# Mutations at the interface of a nanobody and an aminomethyltransferase C-terminal domain protein

The target is an aminomethyltransferase C-terminal domain-containing protein from Actinomycetota, and the sequence used may represent a single domain of it.

Target sequence: MVACQPDNGSVVPEEAAQILRSGTTEIVGRVTSSRMSPTLNRSICLAQVTKEFAAPGTSLEVLLVSGERITATVQEHHAHFDPEGVRLRG

The binder is a nanobody (VHH), numbered sequentially along its chain rather than by an antibody scheme.

Starting sequence: QVQLQESGGGLVQPGGSLRLSCAASGLISNYLFMSWYRQAPGKERELVATTSFESGSTQYADSVKGRFTISRDNAKNTVSLQMNSLKPEDTAVYYCNLMLVETGRLAEYWGQGTQVTVSS

Folding the sequences together gives this model.
């Protein structure tokens, strides 16, 4: 499980949104949590992706309900929660 | 192979209503979204409405909000577009679109289109 941020921070992907390898139709993961962060003033996501795509800085495409794909960037995991946390904060 | 069939288009006066339907057939798994697009002569195709099969959420183009409603029949793999308060600018060919997952890949299918004409 990784944290990622849509490059367009105003867009909140749906939970369960498919994640594609950039430039392809290959599915490499899905969004597991997605919300607008009032603290960061942008959308943030958690995602399950194959390990080949889990490194911070990796560019992914997230499929929106409209059929559009947006770019999202894998974040350093600690940037989004308490290092001691084992649960998502809602 | 997946096949999409639109129905319900036609000629209607301004202020009138139409209901479009799209039925999907064939061996299909892992539906993601079913959507309506439209294309007027000389214009680019634009998204009109979409619904997510997983969440049930919907989205609409600003130009149709409050007038069009997308709905689905969970039992029949059918999606409908109720179009009320129709205007001449709604005149277009309306296309059904389905996105789903096939063998680990995103797949997209289109119907042949149905004409909607709003005119006196």
């Amino acid at each position: 499980m990784v944290a990622c941020q849509p490059d367009n921070g105003s867009v909140v992907p749906e939970e369960a949104a498919q994640i594609l390898r950039s430039g392809t139709t290959e599915i490499v993961g899905r969004v597991t949590s997605s919300r607008m962060s009032p603290t960061l003033n942008r959308s943030i996501c958690l995602a399950q992706v194959t390990k080949e795509f889990a490194a911070p800085g990796t560019s992914l495409e997230v499929l929106l309900v409209s059929g559009e794909r947006i770019t999202a960037t894998v974040q350093e995991h600690h940037a989004h929660f308490d290092p001691e946390g084992v649960r998502l904060r809602g | 192979q997946v096949q999409l069939q639109e129905s319900g288009g036609g000629l209607v006066q301004p202020g009138g209503s139409l209901r479009l339907s799209c039925a999907a057939s064939g061996l299909i798994s892992n539906y993601l979204f079913m959507s309506w697009y439209r294309q007027a002569p000389g214009k680019e195709r634009e998204l009109v409405a979409t619904t997510s099969f997983e969440s049930g959420s919907t989205q609409y183009a600003d130009s149709v909000k409050g007038r069009f409603t997308i709905s689905r029949d969970n039992a029949k793999n059918t999606v409908s577009l109720q179009m009320n308060s129709l205007k001449p600018e709604d005149t277009a060919v309306y296309y059904c679109n389905l996105m789903l997952v096939e063998t680990g890949r995103l797949a997209e299918y289109w119907g042949q289109g149905t004409q909607v004409t709003v005119s006196s």

The site on the target combines strand residues (Ala16, Gln18, Leu20, Leu63, Leu64 and Gly67) with loop residues (Glu14, Glu15, Thr25, Glu26, Ile27, Val65 and Ser66). All structures are computer models, and their effects on binding are predicted, not measured. Each round mutates the current lead, the best design up to that point.

## CDR1 and CDR3 against the nonpolar surface

Round 1 introduces Phe33Ser in the binder's CDR1, where the phenyl ring rests on target Leu63, Leu64 and Val65. In comparison to the starting design, the binder carrying Phe33Ser shows a large predicted loss of affinity. The variant cannot be placed on the target with confidence. A small, polar serine probably leaves this hydrophobic patch uncovered.

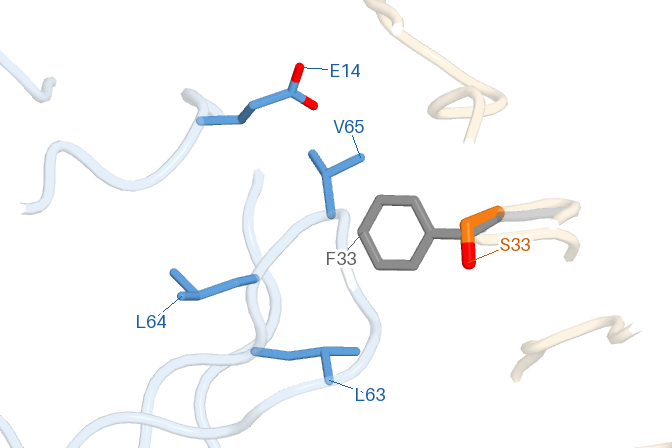
Phe33Ser is overlaid on the earlier pose near Leu63, Leu64 and Val65, with the old side chain gray, the new one orange and target residues blue. In every panel, a dashed line is a polar contact in that particular model; the text goes by what most predictions agree on, which may be fewer bonds.

Round 2 combines Val101Ala and Leu106Asn in CDR3. Val101 touches target Ile27, while Leu106 lies against target Leu20 and Leu63 and forms a backbone hydrogen bond with Thr25. Predicted affinity following the pair turns out far lower, and no reliable pose emerges. Both mutations remove nonpolar contact surface, although this round cannot separate their effects.

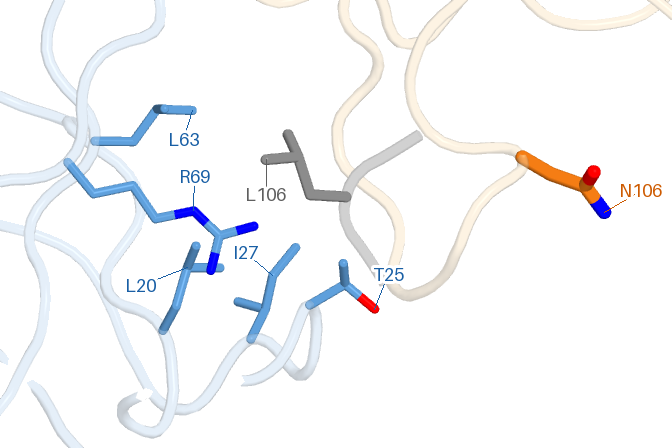
Leu106Asn is overlaid on the earlier pose near target Leu20, Thr25, Ile27 and Leu63.

## The contacts around Glu14, Gln18 and Ile27

Round 3 pairs Ser57Thr in CDR2 with Val101Asn in CDR3. The serine hydrogen-bonds to target Glu14, and the valine touches Ile27. This variant gains predicted affinity and becomes the current lead. Thr57 keeps the hydrogen bond, Asn101 still meets Ile27, and binder Arg105 stops packing against target Thr25. These contacts do not explain the gain, and neither mutation can be credited alone.

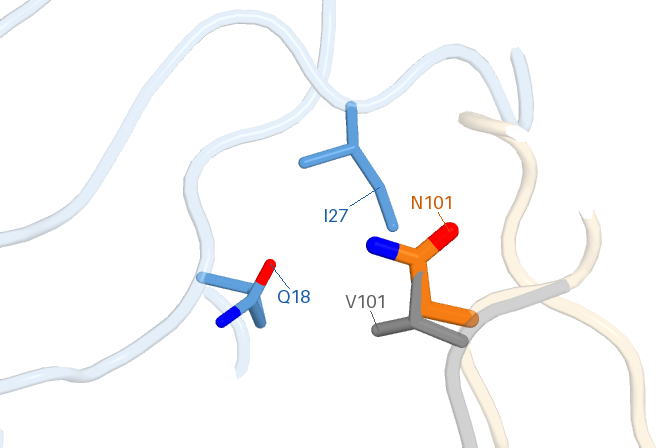
Val101Asn is shown with target Gln18 and Ile27.

Round 4 tests Ser55Glu in CDR2, replacing another hydroxyl that hydrogen-bonds to target Glu14. Modelled engagement of the target wanes sharply, leaving no dependable binding geometry. The likely cause is that a hydrogen-bond donor gives way to a longer, negatively charged side chain, which Glu14 would repel.

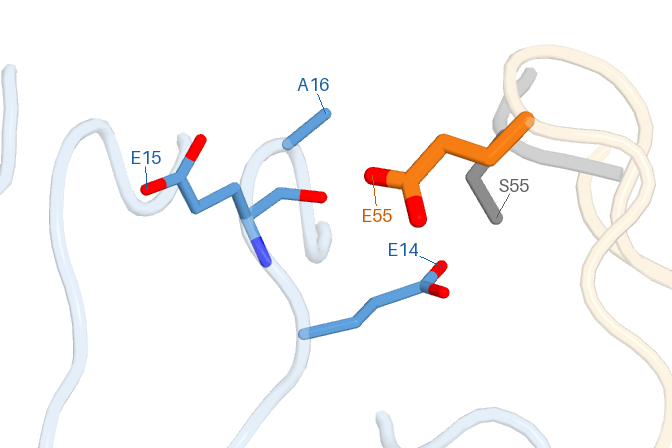
Ser55Glu is overlaid on the earlier pose near target Glu14, Glu15 and Ala16.

Round 5 makes Glu54Gln in CDR2, where the glutamate forms a salt bridge with target Arg30. Relative to the current lead, the binder carrying Glu54Gln shows a gain in predicted affinity, and the mutation is carried forward. Gln54 gives up the salt bridge, hydrogen-bonds to target Glu14 and Gln18, and sits against Ala16; binder Thr57 loses its bond to Glu14. A neutral amide can both donate and accept hydrogen bonds, which plausibly suits this acidic stretch better than a carboxylate does.

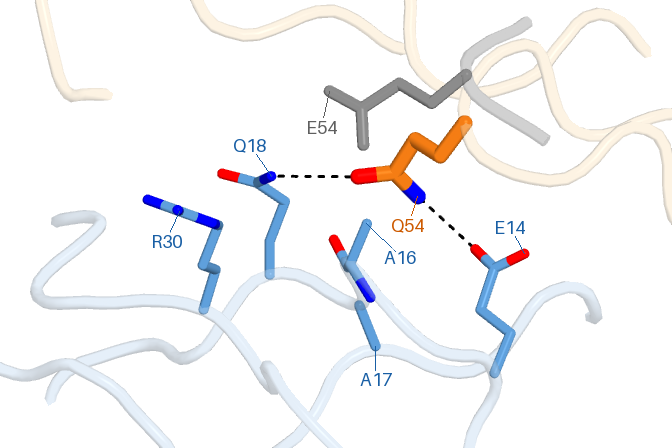
Glu54Gln is shown with target Glu14, Ala16, Gln18 and Arg30.

Round 6 introduces Leu32Tyr in CDR1, at a leucine that leans on target Gln18. Computed affinity following the mutation turns out lower. Tyr32 hydrogen-bonds to Gln18 and packs against both Gln18 and Ile27, but binder Gln54 loses its own bond to Gln18. The larger ring may disturb neighbouring interactions enough to outweigh those it adds.

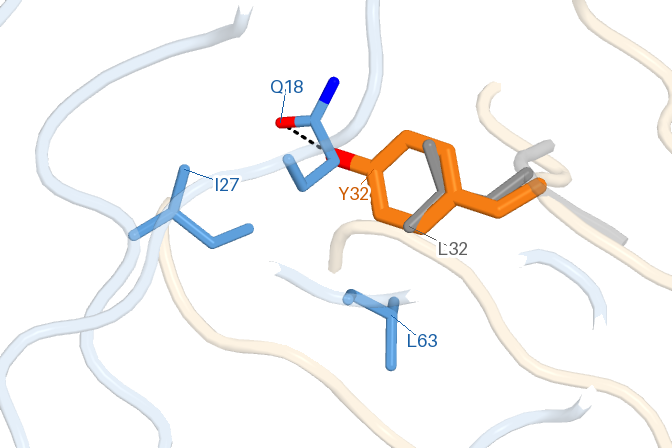
Leu32Tyr is shown with target Gln18, Ile27 and Leu63.

Round 7 tests Gly104Val in CDR3, where the glycine makes a backbone-to-backbone hydrogen bond with target Ile27. The Gly104Val variant loses much of its predicted affinity, and its placement becomes uncertain. Glycine allows close approach and backbone angles that are difficult for a branched residue, so valine probably crowds or distorts this pairing.

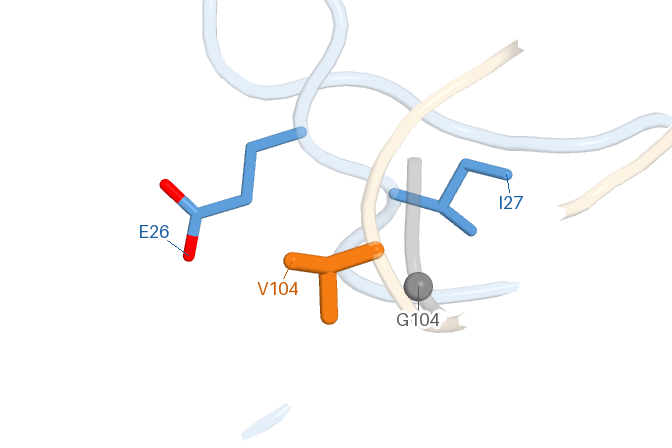
Gly104Val is overlaid on the earlier pose near target Glu26 and Ile27.

## CDR2 and accompanying CDR3 positions

Round 8 makes Gln54Tyr, replacing the amide that bonds to target Glu14 and Gln18 and touches Ala16. Predicted engagement of the target weakens. Tyr54 lies against Glu15 and Ala16 but makes neither hydrogen bond. Aromatic packing appears to be a poor substitute for a flexible polar group here.

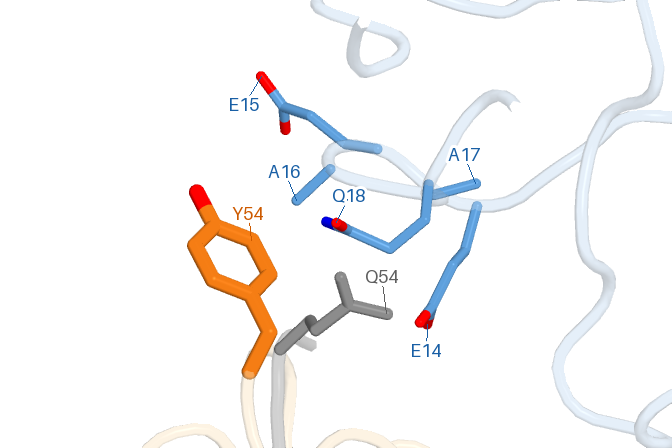
Gln54Tyr is shown with target Glu14, Glu15, Ala16 and Gln18.

Round 9 combines Thr57Asp with Arg105Gly. Thr57 only grazes target Glu14 and Val65, and Arg105 in CDR3 hydrogen-bonds to Thr25. Compared with the current lead, the double mutant shows a large loss of predicted affinity and has no well-defined pose. Aspartate brings negative charge toward Glu14, while glycine removes the arginine side chain and may loosen the loop. Either or both could be responsible.

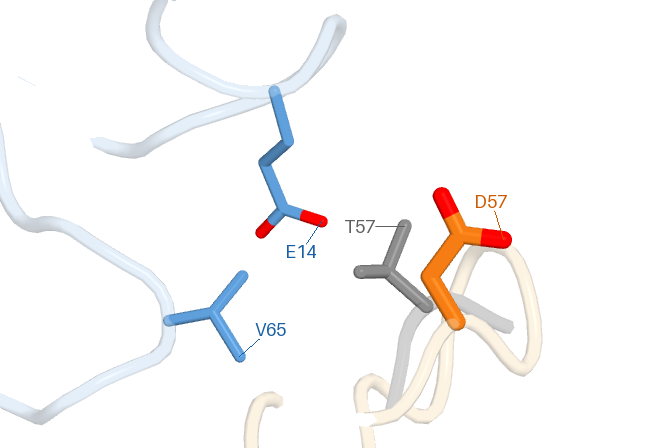
Thr57Asp is overlaid on the earlier pose near target Glu14 and Val65.

Round 10 pairs Phe53Gly with Gln54Glu in CDR2. Phe53 has no persistent contact with the target, whereas Gln54 meets Glu14, Ala16 and Gln18. Computed affinity following these mutations turns out much lower. Glu54 trades those contacts for the Arg30 salt bridge, Gly53 stays out of contact, and binder Met99 gains packing on target Leu63. The direction agrees with round 5, though glycine may add to the loss by making the loop more flexible.

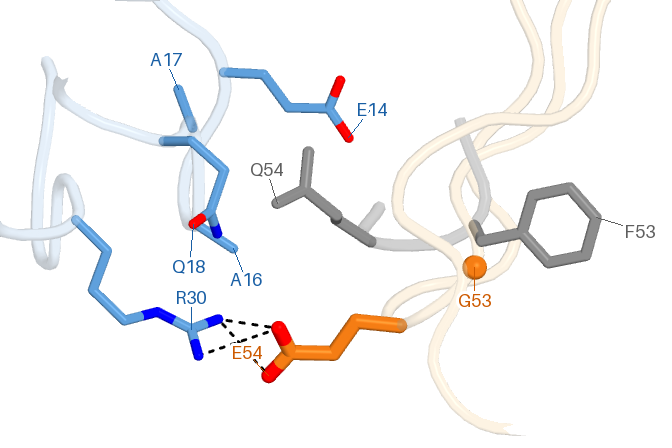
Gln54Glu and Phe53Gly are shown with target Glu14, Ala16, Gln18 and Arg30.

Round 11 combines Phe53Ser, at that same non-contacting position, with Asn101Val, which restores the original residue beside target Ile27. The variant suffers a large drop in predicted affinity. Ser53 makes no lasting contact, and Val101 still touches Ile27. Binder Met99 gains packing on Leu63 and Arg105 on Thr25 and Glu26, while Gln54 loses its bond to Gln18. The contacts give no clear explanation. Phe53 may support the shape of CDR2, or asparagine may be preferable at 101, but neither is tested alone.

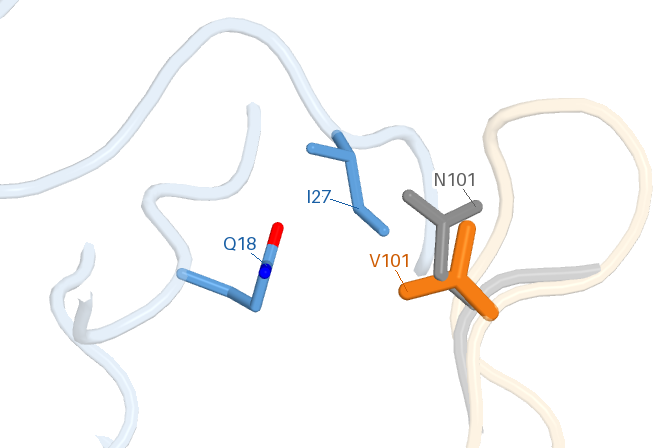
Asn101Val is shown with target Gln18 and Ile27.

## The surface around Leu20, Leu63 and Val65

Round 12 tests Leu106Asn by itself, removing the leucine that covers target Leu20 and Leu63 and pairs with the Thr25 backbone. Modelled engagement of the target falls steeply, and no trustworthy pose is found. This mutation could therefore account for the result of round 2 on its own. A polar amide is probably a poor partner for the target's leucines.

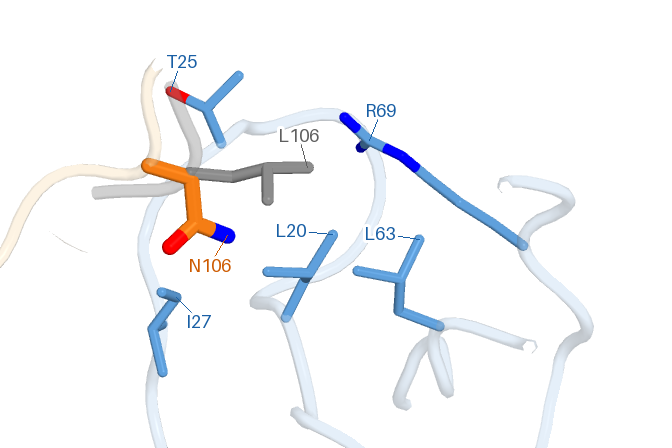
Leu106Asn is overlaid on the earlier pose with target Leu20, Thr25, Ile27 and Leu63.

Round 13 places Leu106Arg against the same Leu20 and Leu63 surface. In comparison to the current lead, this binder shows a large predicted loss of affinity, again without a reliable pose. Arginine is long and charged, and burying it among hydrophobic side chains is likely to be costly.

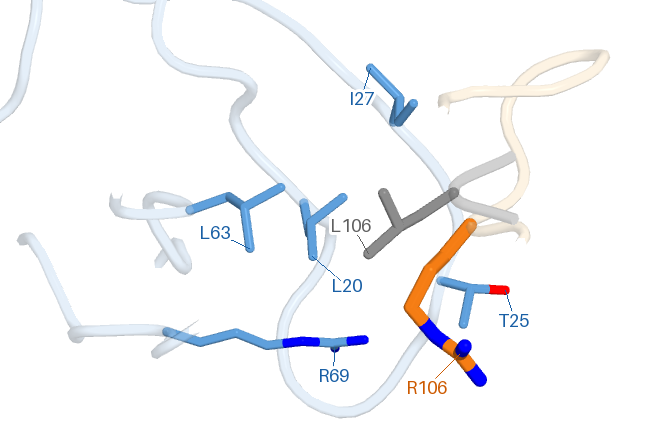
Leu106Arg is overlaid on the earlier pose near target Leu20, Thr25, Ile27 and Leu63.

Round 14 introduces Leu32Ser at the CDR1 leucine that rests on target Gln18. Predicted affinity following the mutation turns out far lower, and the binding geometry is uncertain. Serine is probably too small to maintain the packing. Together with round 6, this suggests that a medium-sized nonpolar side chain fits best.

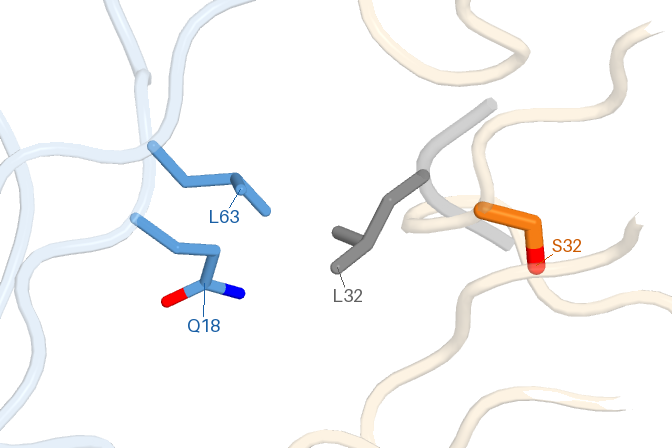
Leu32Ser is shown with target Gln18 and Leu63.

Round 15 makes Leu106Met, exchanging the leucine on target Leu20 and Leu63 for another nonpolar residue. The Leu106Met variant loses a great deal of predicted affinity and cannot be positioned confidently. Hydrophobicity alone thus seems insufficient: methionine is longer, unbranched and more flexible, and may fit this surface poorly.

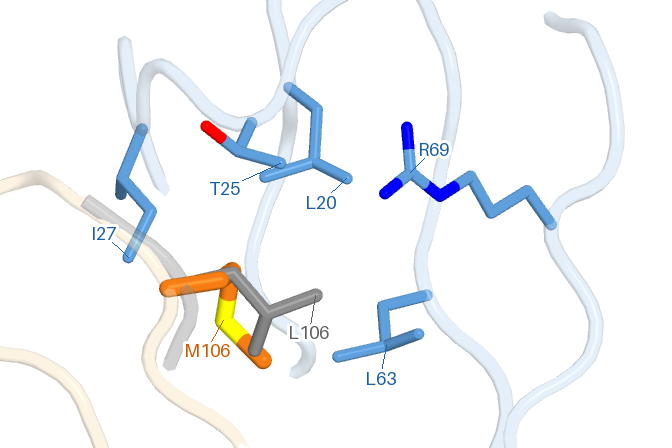
Leu106Met is overlaid on the earlier pose near target Leu20, Thr25, Ile27 and Leu63.

Round 16 tests Phe33Leu, replacing the ring that spans target Leu63, Leu64 and Val65. Predicted engagement of the target intensifies, and the variant becomes the current lead. Leu33 keeps Leu63 and Val65 but no longer reaches Leu64. Binder Met99 gains packing on Leu63, and Gln54 loses its bond to Gln18. Unlike serine, leucine preserves the nonpolar contact, and being smaller than phenylalanine it may let neighbouring residues settle closer.

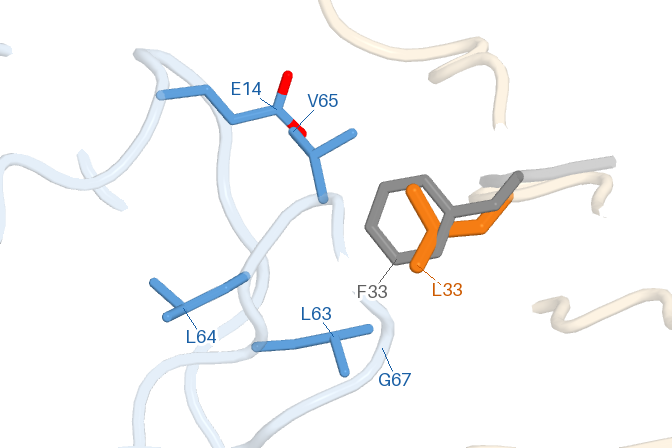
Phe33Leu is shown with target Leu63, Leu64 and Val65.

Round 17 combines Ser29Gly in CDR1 with Leu106Val. Ser29 makes no regular target contact, while Leu106 now touches Leu20, Ile27 and Leu63 and retains its backbone bond with Thr25. Against the current lead, the variant shows essentially no change in predicted affinity, and it is not carried forward. Val106 keeps all of these except Leu63, Gly29 stays out of contact, and binder Arg105 gains packing on Glu26. A compact, branched side chain appears tolerable at 106, although valine is tested only alongside Ser29Gly and with Leu33 present.

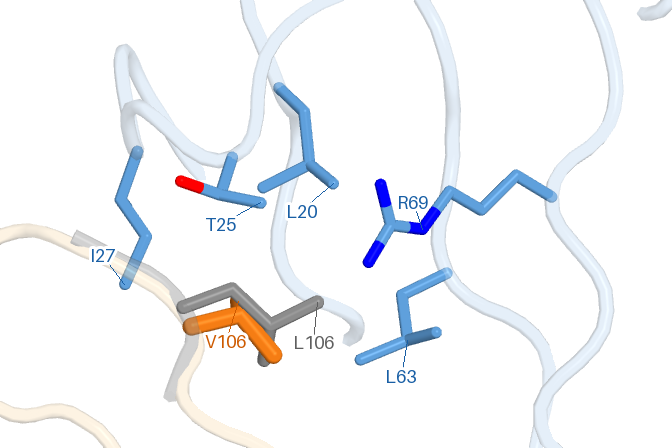
Leu106Val is shown with target Leu20, Thr25, Ile27 and Leu63.

## The complex as a whole

The best design is that of round 16, which carries Phe33Leu, Glu54Gln, Ser57Thr and Val101Asn. Its predicted binding is far better than that of the starting design, and its interface is modelled with confidence.

Final sequence: QVQLQESGGGLVQPGGSLRLSCAASGLISNYLLMSWYRQAPGKERELVATTSFQSGTTQYADSVKGRFTISRDNAKNTVSLQMNSLKPEDTAVYYCNLMLNETGRLAEYWGQGTQVTVSS

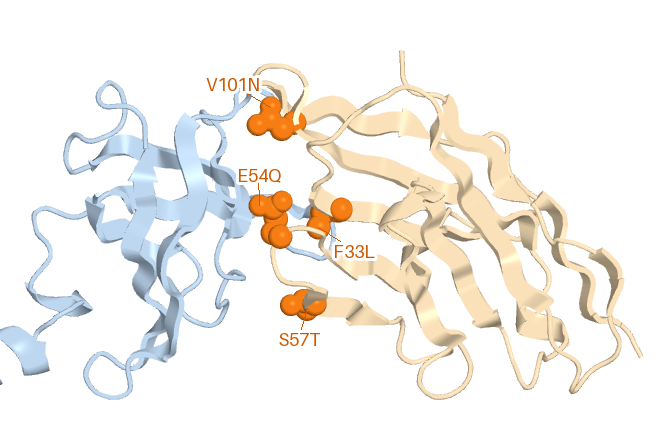
The final complex is shown with the target pale blue, the binder pale orange and the side chains that differ from the start as orange spheres.

## What the target favors in a binder

The predictions favor branched aliphatic side chains over the target's hydrophobic surface. Binder Leu33 covers Leu63 and Val65, and Leu106, for which valine may substitute, covers Leu20, Ile27 and Leu63. Met99 adds packing on Leu63, and Leu32 rests on Gln18. Near target Val65 and Ser66, binder Leu47, Thr50, Thr57 and Gln59 complete the contact.

In CDR3, the models favor keeping the backbone hydrogen bonds from binder Gly104 to Ile27 and from position 106 to Thr25. Asn101 against Ile27 and the Arg105 bond to Thr25 also belong to the best design, though their individual contributions are unresolved.

Near target Glu14, neutral polar residues are favored. Binder Ser52 and Ser55 hydrogen-bond to it in the final model. Glutamine is the best residue tried at 54, although there it retains only its packing on Ala16.

The predictions argue against acidic residues at binder positions 54 and 55, and possibly 57; serine at 32 or 33; tyrosine at 32 or 54; valine at 104; and asparagine, arginine or methionine at 106. They also suggest caution in replacing Phe53, since both variants lacking it fare much worse, albeit with a second mutation present.